Cysteines, a histidine and a scatter of glycines and alanines lie beside several acidic side chains at this site on the copper chaperone CopZ. The problem for an antibody Fv was to cover this mixed surface while compensating its polar groups for the water they would lose.

Target sequence: MTAETDTPQTTDSCCSPAGSCHGGAADVRIEPTAQTTAVYEVKGMTCGHCEGAVSSEIAEIAGVTSVEAVAATGQVTVTSEAPLTEEAVRAAVDEAGYELVGRTA

Starting design: VH: EVQLVQSGAEVKKPGSSVKVSCKASGYTFTGNIMHWVRQAPGQGLEWIGEIFVRSSRTNYNQKFKDRATLTVDKSTSTAYMELSSLRSEDTAVYYCAREIRVFLEGFAIDIWGQGTLVTVSS VL: DIQMTQSPSSVSASVGDRVTITCKASQGVGYNLAWYQQKPGKSPKLLIYAGNNRGSGVPSRFSDSGSGTDFTLTISSLQPEDFATYFCQQLHDYPFTFGGGTKVEIK

Predicted complex (target, then binder):
Amino acid sequence: MTAETDTPQTTDSCCSPAGSCHGGAADVRIEPTAQTTAVYEVKGMTCGHCEGAVSSEIAEIAGVTSVEAVAATGQVTVTSEAPLTEEAVRAAVDEAGYELVGRTA
Amino acid sequence: EVQLVQSGAEVKKPGSSVKVSCKASGYTFTGNIMHWVRQAPGQGLEWIGEIFVRSSRTNYNQKFKDRATLTVDKSTSTAYMELSSLRSEDTAVYYCAREIRVFLEGFAIDIWGQGTLVTVSS
Amino acid sequence: DIQMTQSPSSVSASVGDRVTITCKASQGVGYNLAWYQQKPGKSPKLLIYAGNNRGSGVPSRFSDSGSGTDFTLTISSLQPEDFATYFCQQLHDYPFTFGGGTKVEIK
Repeated sequence: MTAETDTPQTTDSCCSPAGSCHGGAADVRIEPTAQTTAVYEVKGMTCGHCEGAVSSEIAEIAGVTSVEAVAATGQVTVTSEAPLTEEAVRAAVDEAGYELVGRTA
Repeated sequence: EVQLVQSGAEVKKPGSSVKVSCKASGYTFTGNIMHWVRQAPGQGLEWIGEIFVRSSRTNYNQKFKDRATLTVDKSTSTAYMELSSLRSEDTAVYYCAREIRVFLEGFAIDIWGQGTLVTVSS
Repeated sequence: DIQMTQSPSSVSASVGDRVTITCKASQGVGYNLAWYQQKPGKSPKLLIYAGNNRGSGVPSRFSDSGSGTDFTLTISSLQPEDFATYFCQQLHDYPFTFGGGTKVEIK
């Protein structure tokens, strides 16, 4: 069971200004598949092109639904249908020409 | 041997479009990024954009974003650049060029096609 | 856009001369700079990228120094085949802009 549901887009729009979503039945979260989000640290990204290269290779891993790479922090946020193996992520990052330091979240 | 072979010269009227092809051989096409650069006669080089061959993700110089379209055909290892709404100032040699990524050392644009002259005149 | 300013725009030199070409970026680009050689009617050829990495088959007489905003390409002993136009390109941020070029001519 890989229910990782805490996304940055939590539910302030369907509920009170406090950001918690209590809109009763309207606060039911229905995702098309079980989604997980992981954050990785990647060494060597120095520019927006580097972000694109890493994002592109990780996006090709089966089950990946979104990738956000941020060169300024070295962080890469990956959302997928199921947890990815570290081996798969490392292979993608290596293919892009960078180094996976590890997972930070 | 790594090669990028481009389509032949074209003469176009203002307002029309041109599509330049770039056939790659001698390397794994899908594992790389293709850039497009142009050079007006007697002038410097101008970056048009890039395409990530595997994903088809593109980044454009904003100057060209509304008129340039980069695509790839993975089955034929061919990249394409289409430029629409042509004007006389679009007269240039258009190059495709391969990017290589060097592990932890950055990247370079190492192999260039022979160039395709596009002339826009009435 | 990061503007790349190359100087000089041309230089007259003799075989055996030491030639230096400078490239200034309007913003820091770290080591993300490439140098190209272009002969008339030909496509550019990669010389140096990412600081001090020479492209395939590029002779050791070509070298680069600098980082951030100021870069220098040096040809330590000019050869007959080196008469060409040279361009820098920053590869730090979109769009990947080129310098205006430096033509190296026979004196």

Every structure and effect on binding below came from computation rather than experiment. Residues are numbered sequentially along each chain, not by an antibody convention.

Introduced into the starting design, heavy-chain F103Y and light-chain L91E produced no net change in predicted binding. They added a hydroxyl to CDR-H3 and an acid to CDR-L3. Neither the start nor the variant could be placed reliably on the target, so no contacts could be compared. The starting design was retained.

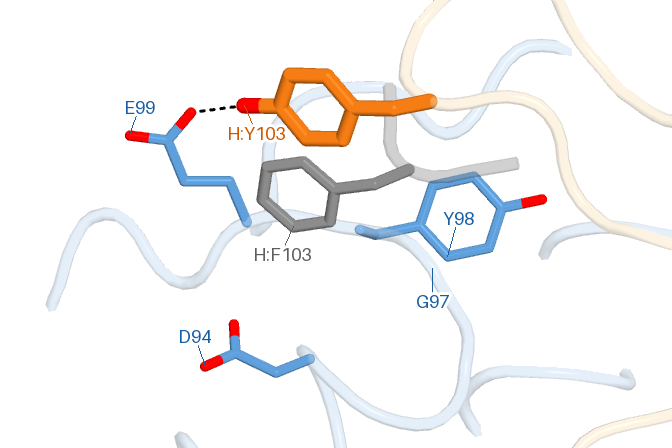
Heavy-chain F103Y is shown with the old side chain in gray, the new one in orange, and target D94, G97, Y98 and E99 in blue. Only one of the repeated predictions is pictured each time, with dashes for its possible hydrogen bonds; a bond that most other predictions lack is treated as absent in the text.

Benchmarked against the start, the variant with heavy-chain L104H and F107E ranked lower for predicted binding. Both replacements made hydrophobic CDR-H3 positions polar. Losing nonpolar surface may have mattered, but the binding geometry remained uncertain.

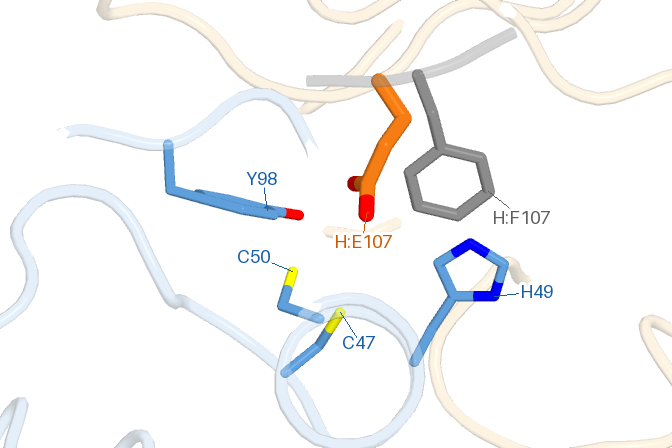
Heavy-chain F107E is shown with target C47, H49, C50 and Y98.

Next came heavy-chain F52Y and R57K, which left modelled affinity about where it had started. These conservative CDR-H2 replacements preserved an aromatic ring and a positive charge. No dependable complex emerged, and neither was kept.

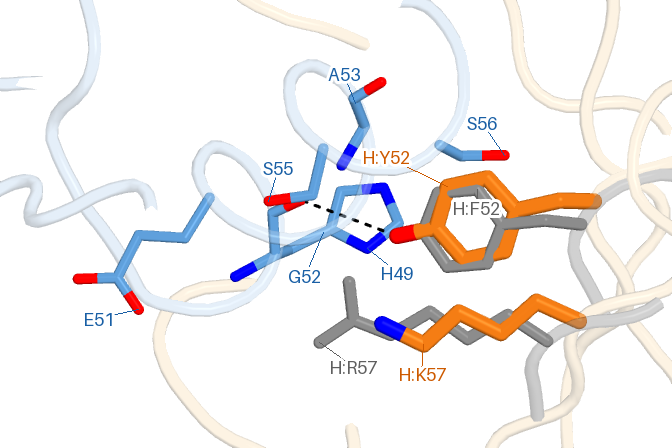
Heavy-chain F52Y and R57K are shown with target H49, E51, G52, A53, S55 and S56.

After heavy-chain R54D and light-chain F96I, the interface was predicted to be less stable. One reversed a CDR-H2 charge and the other removed a CDR-L3 ring. An added carboxylate could suit an acidic target poorly, though without a trustworthy structure that was conjecture.

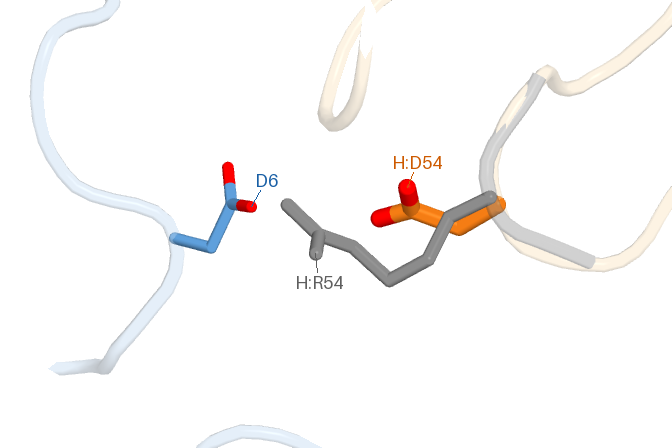
Heavy-chain R54D is shown with target D6, the old binder overlaid on the new pose.

Predicted affinity for the variant with heavy-chain H35S and V102Y went down from the start. A CDR-H1 side chain shrank while one in CDR-H3 grew. The orientation on the target was again unresolved, leaving the loss unexplained.

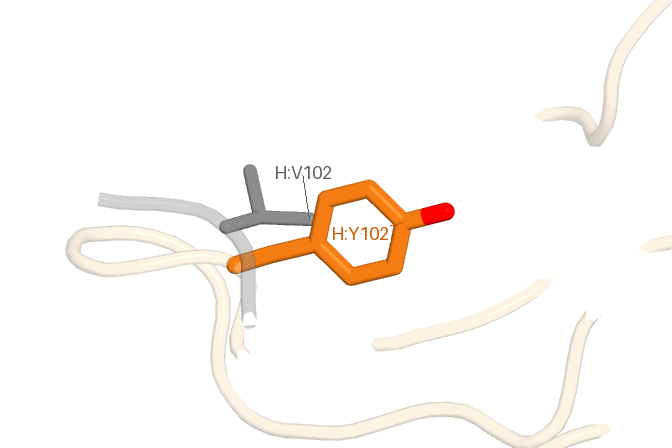
Heavy-chain V102Y is shown with the old binder overlaid on the new pose and no target residue near enough to draw.

Taken together, heavy-chain R57M and F103K appeared to favor binding in the model. The complex now had a credible geometry, with M57 in CDR-H2 resting against target G52. K103 in CDR-H3 formed a salt bridge with target D94 and lay against target G97 and E99. Lysine plausibly complemented this acidic edge, while methionine could cover the backbone that a glycine leaves exposed. Their contributions were not separated, and both were carried forward in the best design so far.

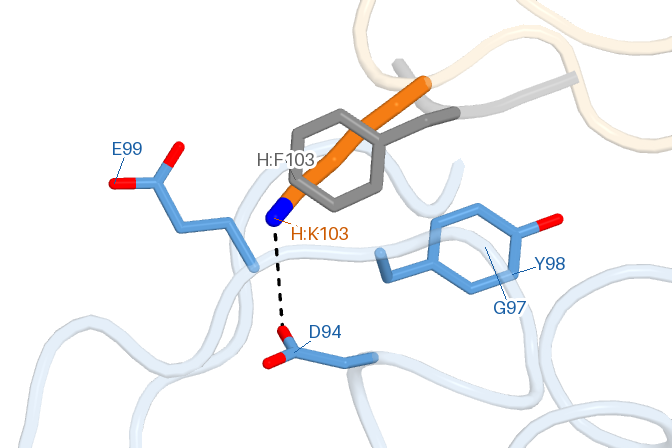
Heavy-chain F103K is shown with target D94, G97, Y98 and E99.

Introduced into that design, heavy-chain R101L and light-chain H92F produced a large loss in predicted binding. R101 in CDR-H3 had hydrogen-bonded to the backbone of target A96 and leaned against it and target Y98. H92 in CDR-L3 had only grazed target T46, C47 and G48. The variant no longer docked convincingly. Leucine cannot make the arginine's side-chain hydrogen bond, a possible cause, though the light-chain replacement could have contributed.

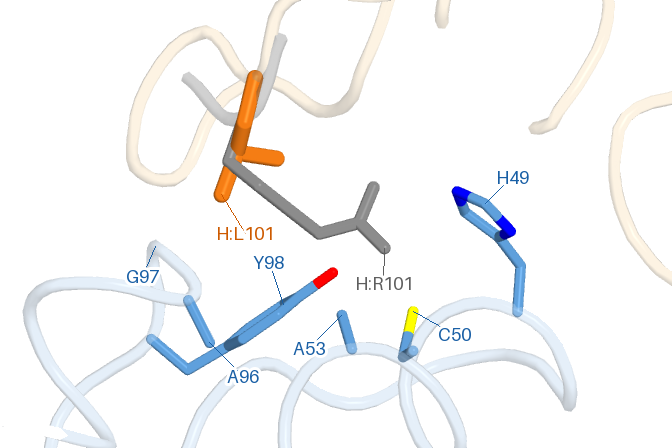
Heavy-chain R101L is shown with target H49, C50, A53, A96, G97 and Y98.

Against the best design so far, the variant with light-chain N32Y and F96M ranked higher for computed binding. N32 in CDR-L1 had hydrogen-bonded to both the side chain and backbone of target T46. Tyrosine gave up the backbone bond but kept the other and covered target T46, C47 and C50, suggesting that a ring suited the polarizable cysteines. M96 in CDR-L3 contacted target H49 as phenylalanine had.

Elsewhere, heavy-chain M57 gained contact with target S56, heavy-chain L104 with target Y98, and light-chain H92 with target C47. Target H49 lost its contact with heavy-chain I33 and its hydrogen bond to heavy-chain E50. Both replacements were kept.

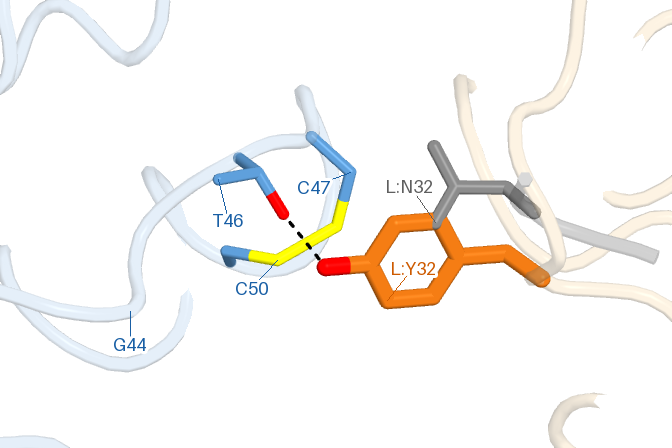
Light-chain N32Y is shown with target G44, T46, C47 and C50.

Heavy-chain E50L and I109L followed, and modelled affinity was raised greatly. Position 50 in CDR-H2 only brushed target H49 before and after, and position 109 in CDR-H3 had no persistent target contact in either form, so direct contacts explained little. Removing a carboxylate that no longer bonded to the histidine may have eased burial, or the leucines may have resettled the loops.

Heavy-chain F52 now reached target H49, heavy-chain F107 reached target C50, and light-chain H92 hydrogen-bonded to the backbone of target T46. Heavy-chain M57 and K103 withdrew from target G52 and E99, respectively. This variant became the best design so far.

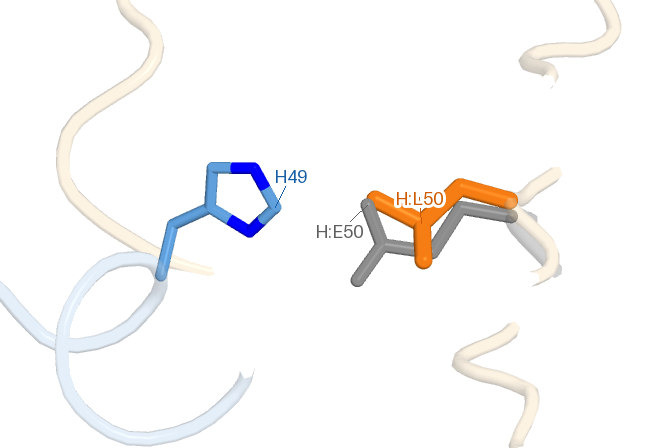
Heavy-chain E50L is shown with target H49.

The interface after heavy-chain F52Y and light-chain V29I was predicted to be far less stable. F52 had lain across target H49, G52, A53 and S56. Tyrosine stayed on this helix, traded packing against H49 for a hydrogen bond, and bonded to the A53 backbone. However, heavy-chain K103 lost its salt bridge, and heavy-chain R101 and L104 lost packing against target A96 and E99, respectively. The new bonds may have come at the cost of CDR-H3's fit. Position 29 in CDR-L1 made no lasting target contact either way, though an indirect effect remained possible.

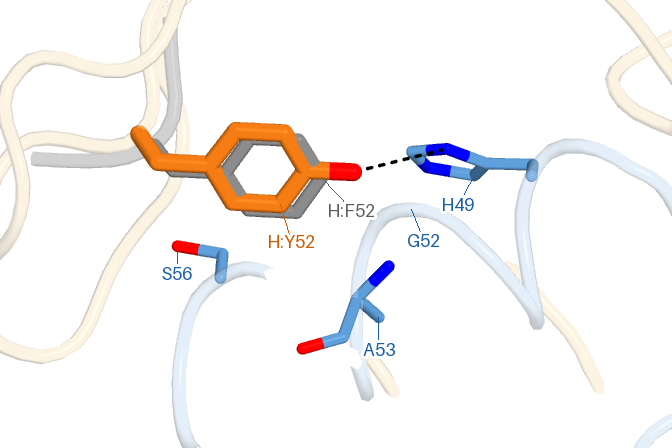
Heavy-chain F52Y is shown with target H49, G52, A53 and S56.

With heavy-chain K103Y and F107I, predicted affinity fell below that of the best design so far. Tyrosine exchanged the salt bridge to target D94 for contact with target Y98 and E99, including a hydrogen bond to the latter. Isoleucine reached only target H49, where phenylalanine had also covered C47 and C50. Heavy-chain L104 lost its backbone bond to target G97 and its contacts with target Y98 and E99. Both the lost charge and the reduced cysteine coverage could have contributed.

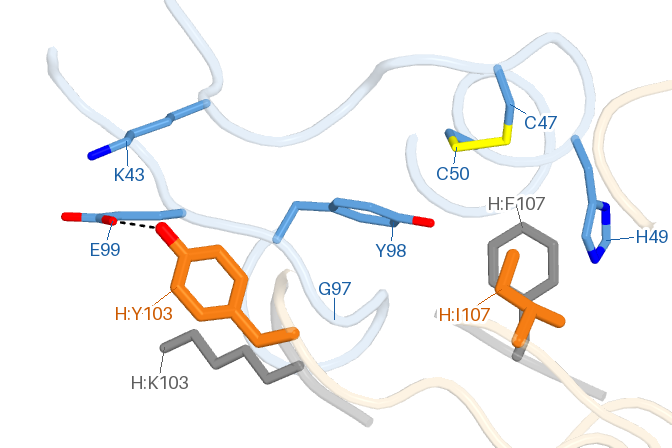
Heavy-chain K103Y and F107I are shown with target K43, C47, H49, C50, G97, Y98 and E99.

As a pair, heavy-chain G31E and E99Q appeared to disfavor modelled binding strongly. G31 in CDR-H1 had skimmed target E95, whereas glutamate found no regular partner. Glutamine in CDR-H3 preserved both the hydrogen bond and the packing with target H49. Yet heavy-chain F52 lost that histidine, and heavy-chain L104 lost its bond to target G97 and contact with target E99. Charge repulsion near target E95 or altered loop shape might explain this, but neither replacement was tested alone.

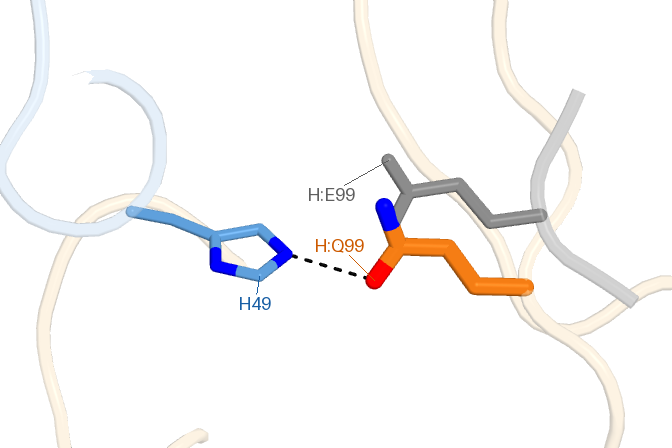
Heavy-chain E99Q is shown with target H49.

Placed in the best design so far, heavy-chain R101N and light-chain H92W produced a steep loss in computed binding. The shorter asparagine lost arginine's hold on target A96. Tryptophan kept the backbone-to-backbone bonds with target G48 and H49 and lay against target T46 and C47, but lacked histidine's bond to the T46 backbone.

Heavy-chain S55 and light-chain D93 gained packing against target S56 and G48, respectively, while heavy-chain K103 lost its salt bridge and heavy-chain L104 lost its bond to target G97 and contact with Y98. Arginine may have braced CDR-H3, but it was only ever replaced together with light-chain H92.

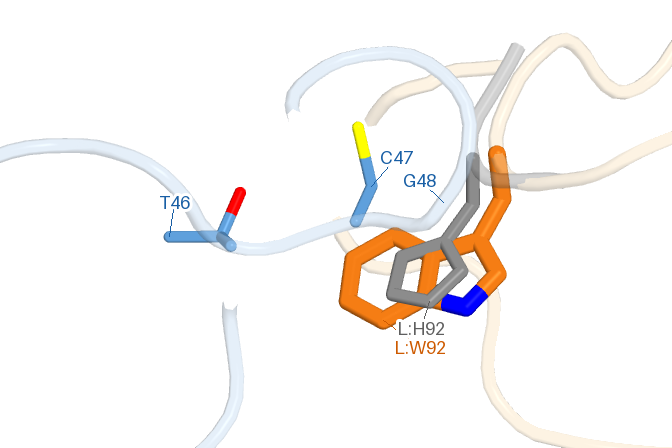
Light-chain H92W is shown with target T46, C47 and G48.

Compared with the best design so far, the variant with light-chain Y32N and M96F ranked far lower for predicted binding. Both restored starting residues. Asparagine merely grazed target T46, giving up tyrosine's hydrogen bond and cysteine contacts, while position 96 still met target H49. Heavy-chain F107 lost target C50, and light-chain H92 lost its bonds to the backbone of target T46 and H49. New contacts from heavy-chain I33 and L50 to target H49, and from heavy-chain K103 to target Y98, evidently did not compensate. This supported the value of the pair without isolating either member.

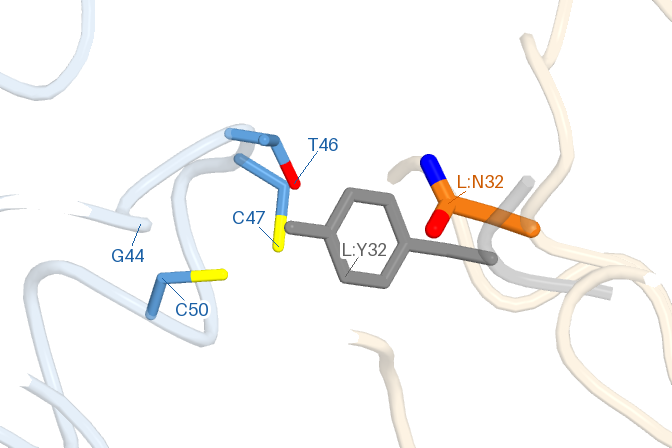
Light-chain Y32N is shown with target G44, T46, C47 and C50.

With heavy-chain F52H and light-chain D93H, expected affinity was lowered relative to the best design so far. The smaller, more polar ring at position 52 retained target A53 and S56 but lost H49 and G52. In CDR-L3, aspartate had hydrogen-bonded to the backbone of target G48, whereas histidine made no sustained contact. Either loss could have loosened the hold on the start of that helix.

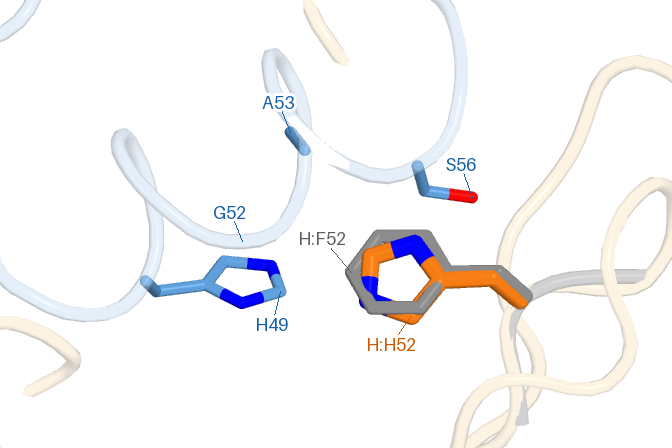
Heavy-chain F52H is shown with target H49, G52, A53 and S56.

The best design overall carried heavy-chain E50L, R57M, F103K and I109L with light-chain N32Y and F96M. It was predicted to bind far better than the start, through a confidently modelled interface.

Final design: VH: EVQLVQSGAEVKKPGSSVKVSCKASGYTFTGNIMHWVRQAPGQGLEWIGLIFVRSSMTNYNQKFKDRATLTVDKSTSTAYMELSSLRSEDTAVYYCAREIRVKLEGFALDIWGQGTLVTVSS VL: DIQMTQSPSSVSASVGDRVTITCKASQGVGYYLAWYQQKPGKSPKLLIYAGNNRGSGVPSRFSDSGSGTDFTLTISSLQPEDFATYFCQQLHDYPMTFGGGTKVEIK

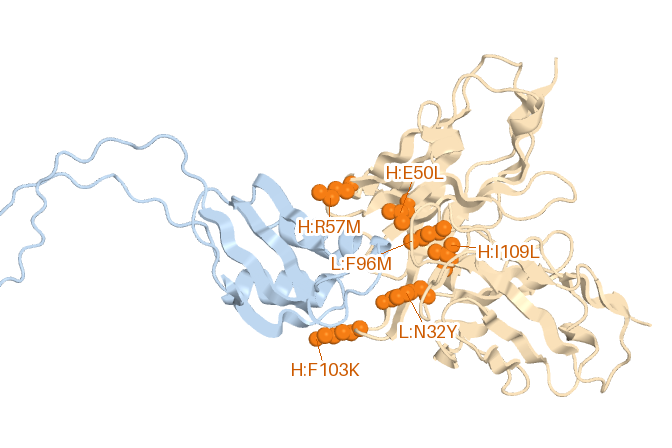
The final complex is shown with the target in pale blue, the binder in pale orange, and side chains that differ from the start as orange spheres.

The predictions favored aromatic cover over target C47 and C50, supplied by light-chain Y32 and heavy-chain F107, with light-chain H92 and D93 hydrogen-bonding to the nearby backbone. Target H49 took hydrogen bonds from heavy-chain E99 and light-chain Y94, and nonpolar contact from light-chain M96 and heavy-chain F52. Heavy-chain S55 and M57 met target S56 farther along the helix, and leucines at heavy-chain 50 and 109 were favored as a pair despite little direct contact.

On the acidic side, the models favored long, basic side chains: heavy-chain R54 for target E57 and E95, heavy-chain K103 for target D94, and heavy-chain R101 for the backbone of target A96. Because all replacements came in pairs, these individual preferences are inferences. The predictions argued against shrinking the rings over the cysteines, removing those basic residues, making heavy-chain 52 more polar in the established interface, or gaining local contacts at the expense of the backbone bond between heavy-chain L104 and target G97.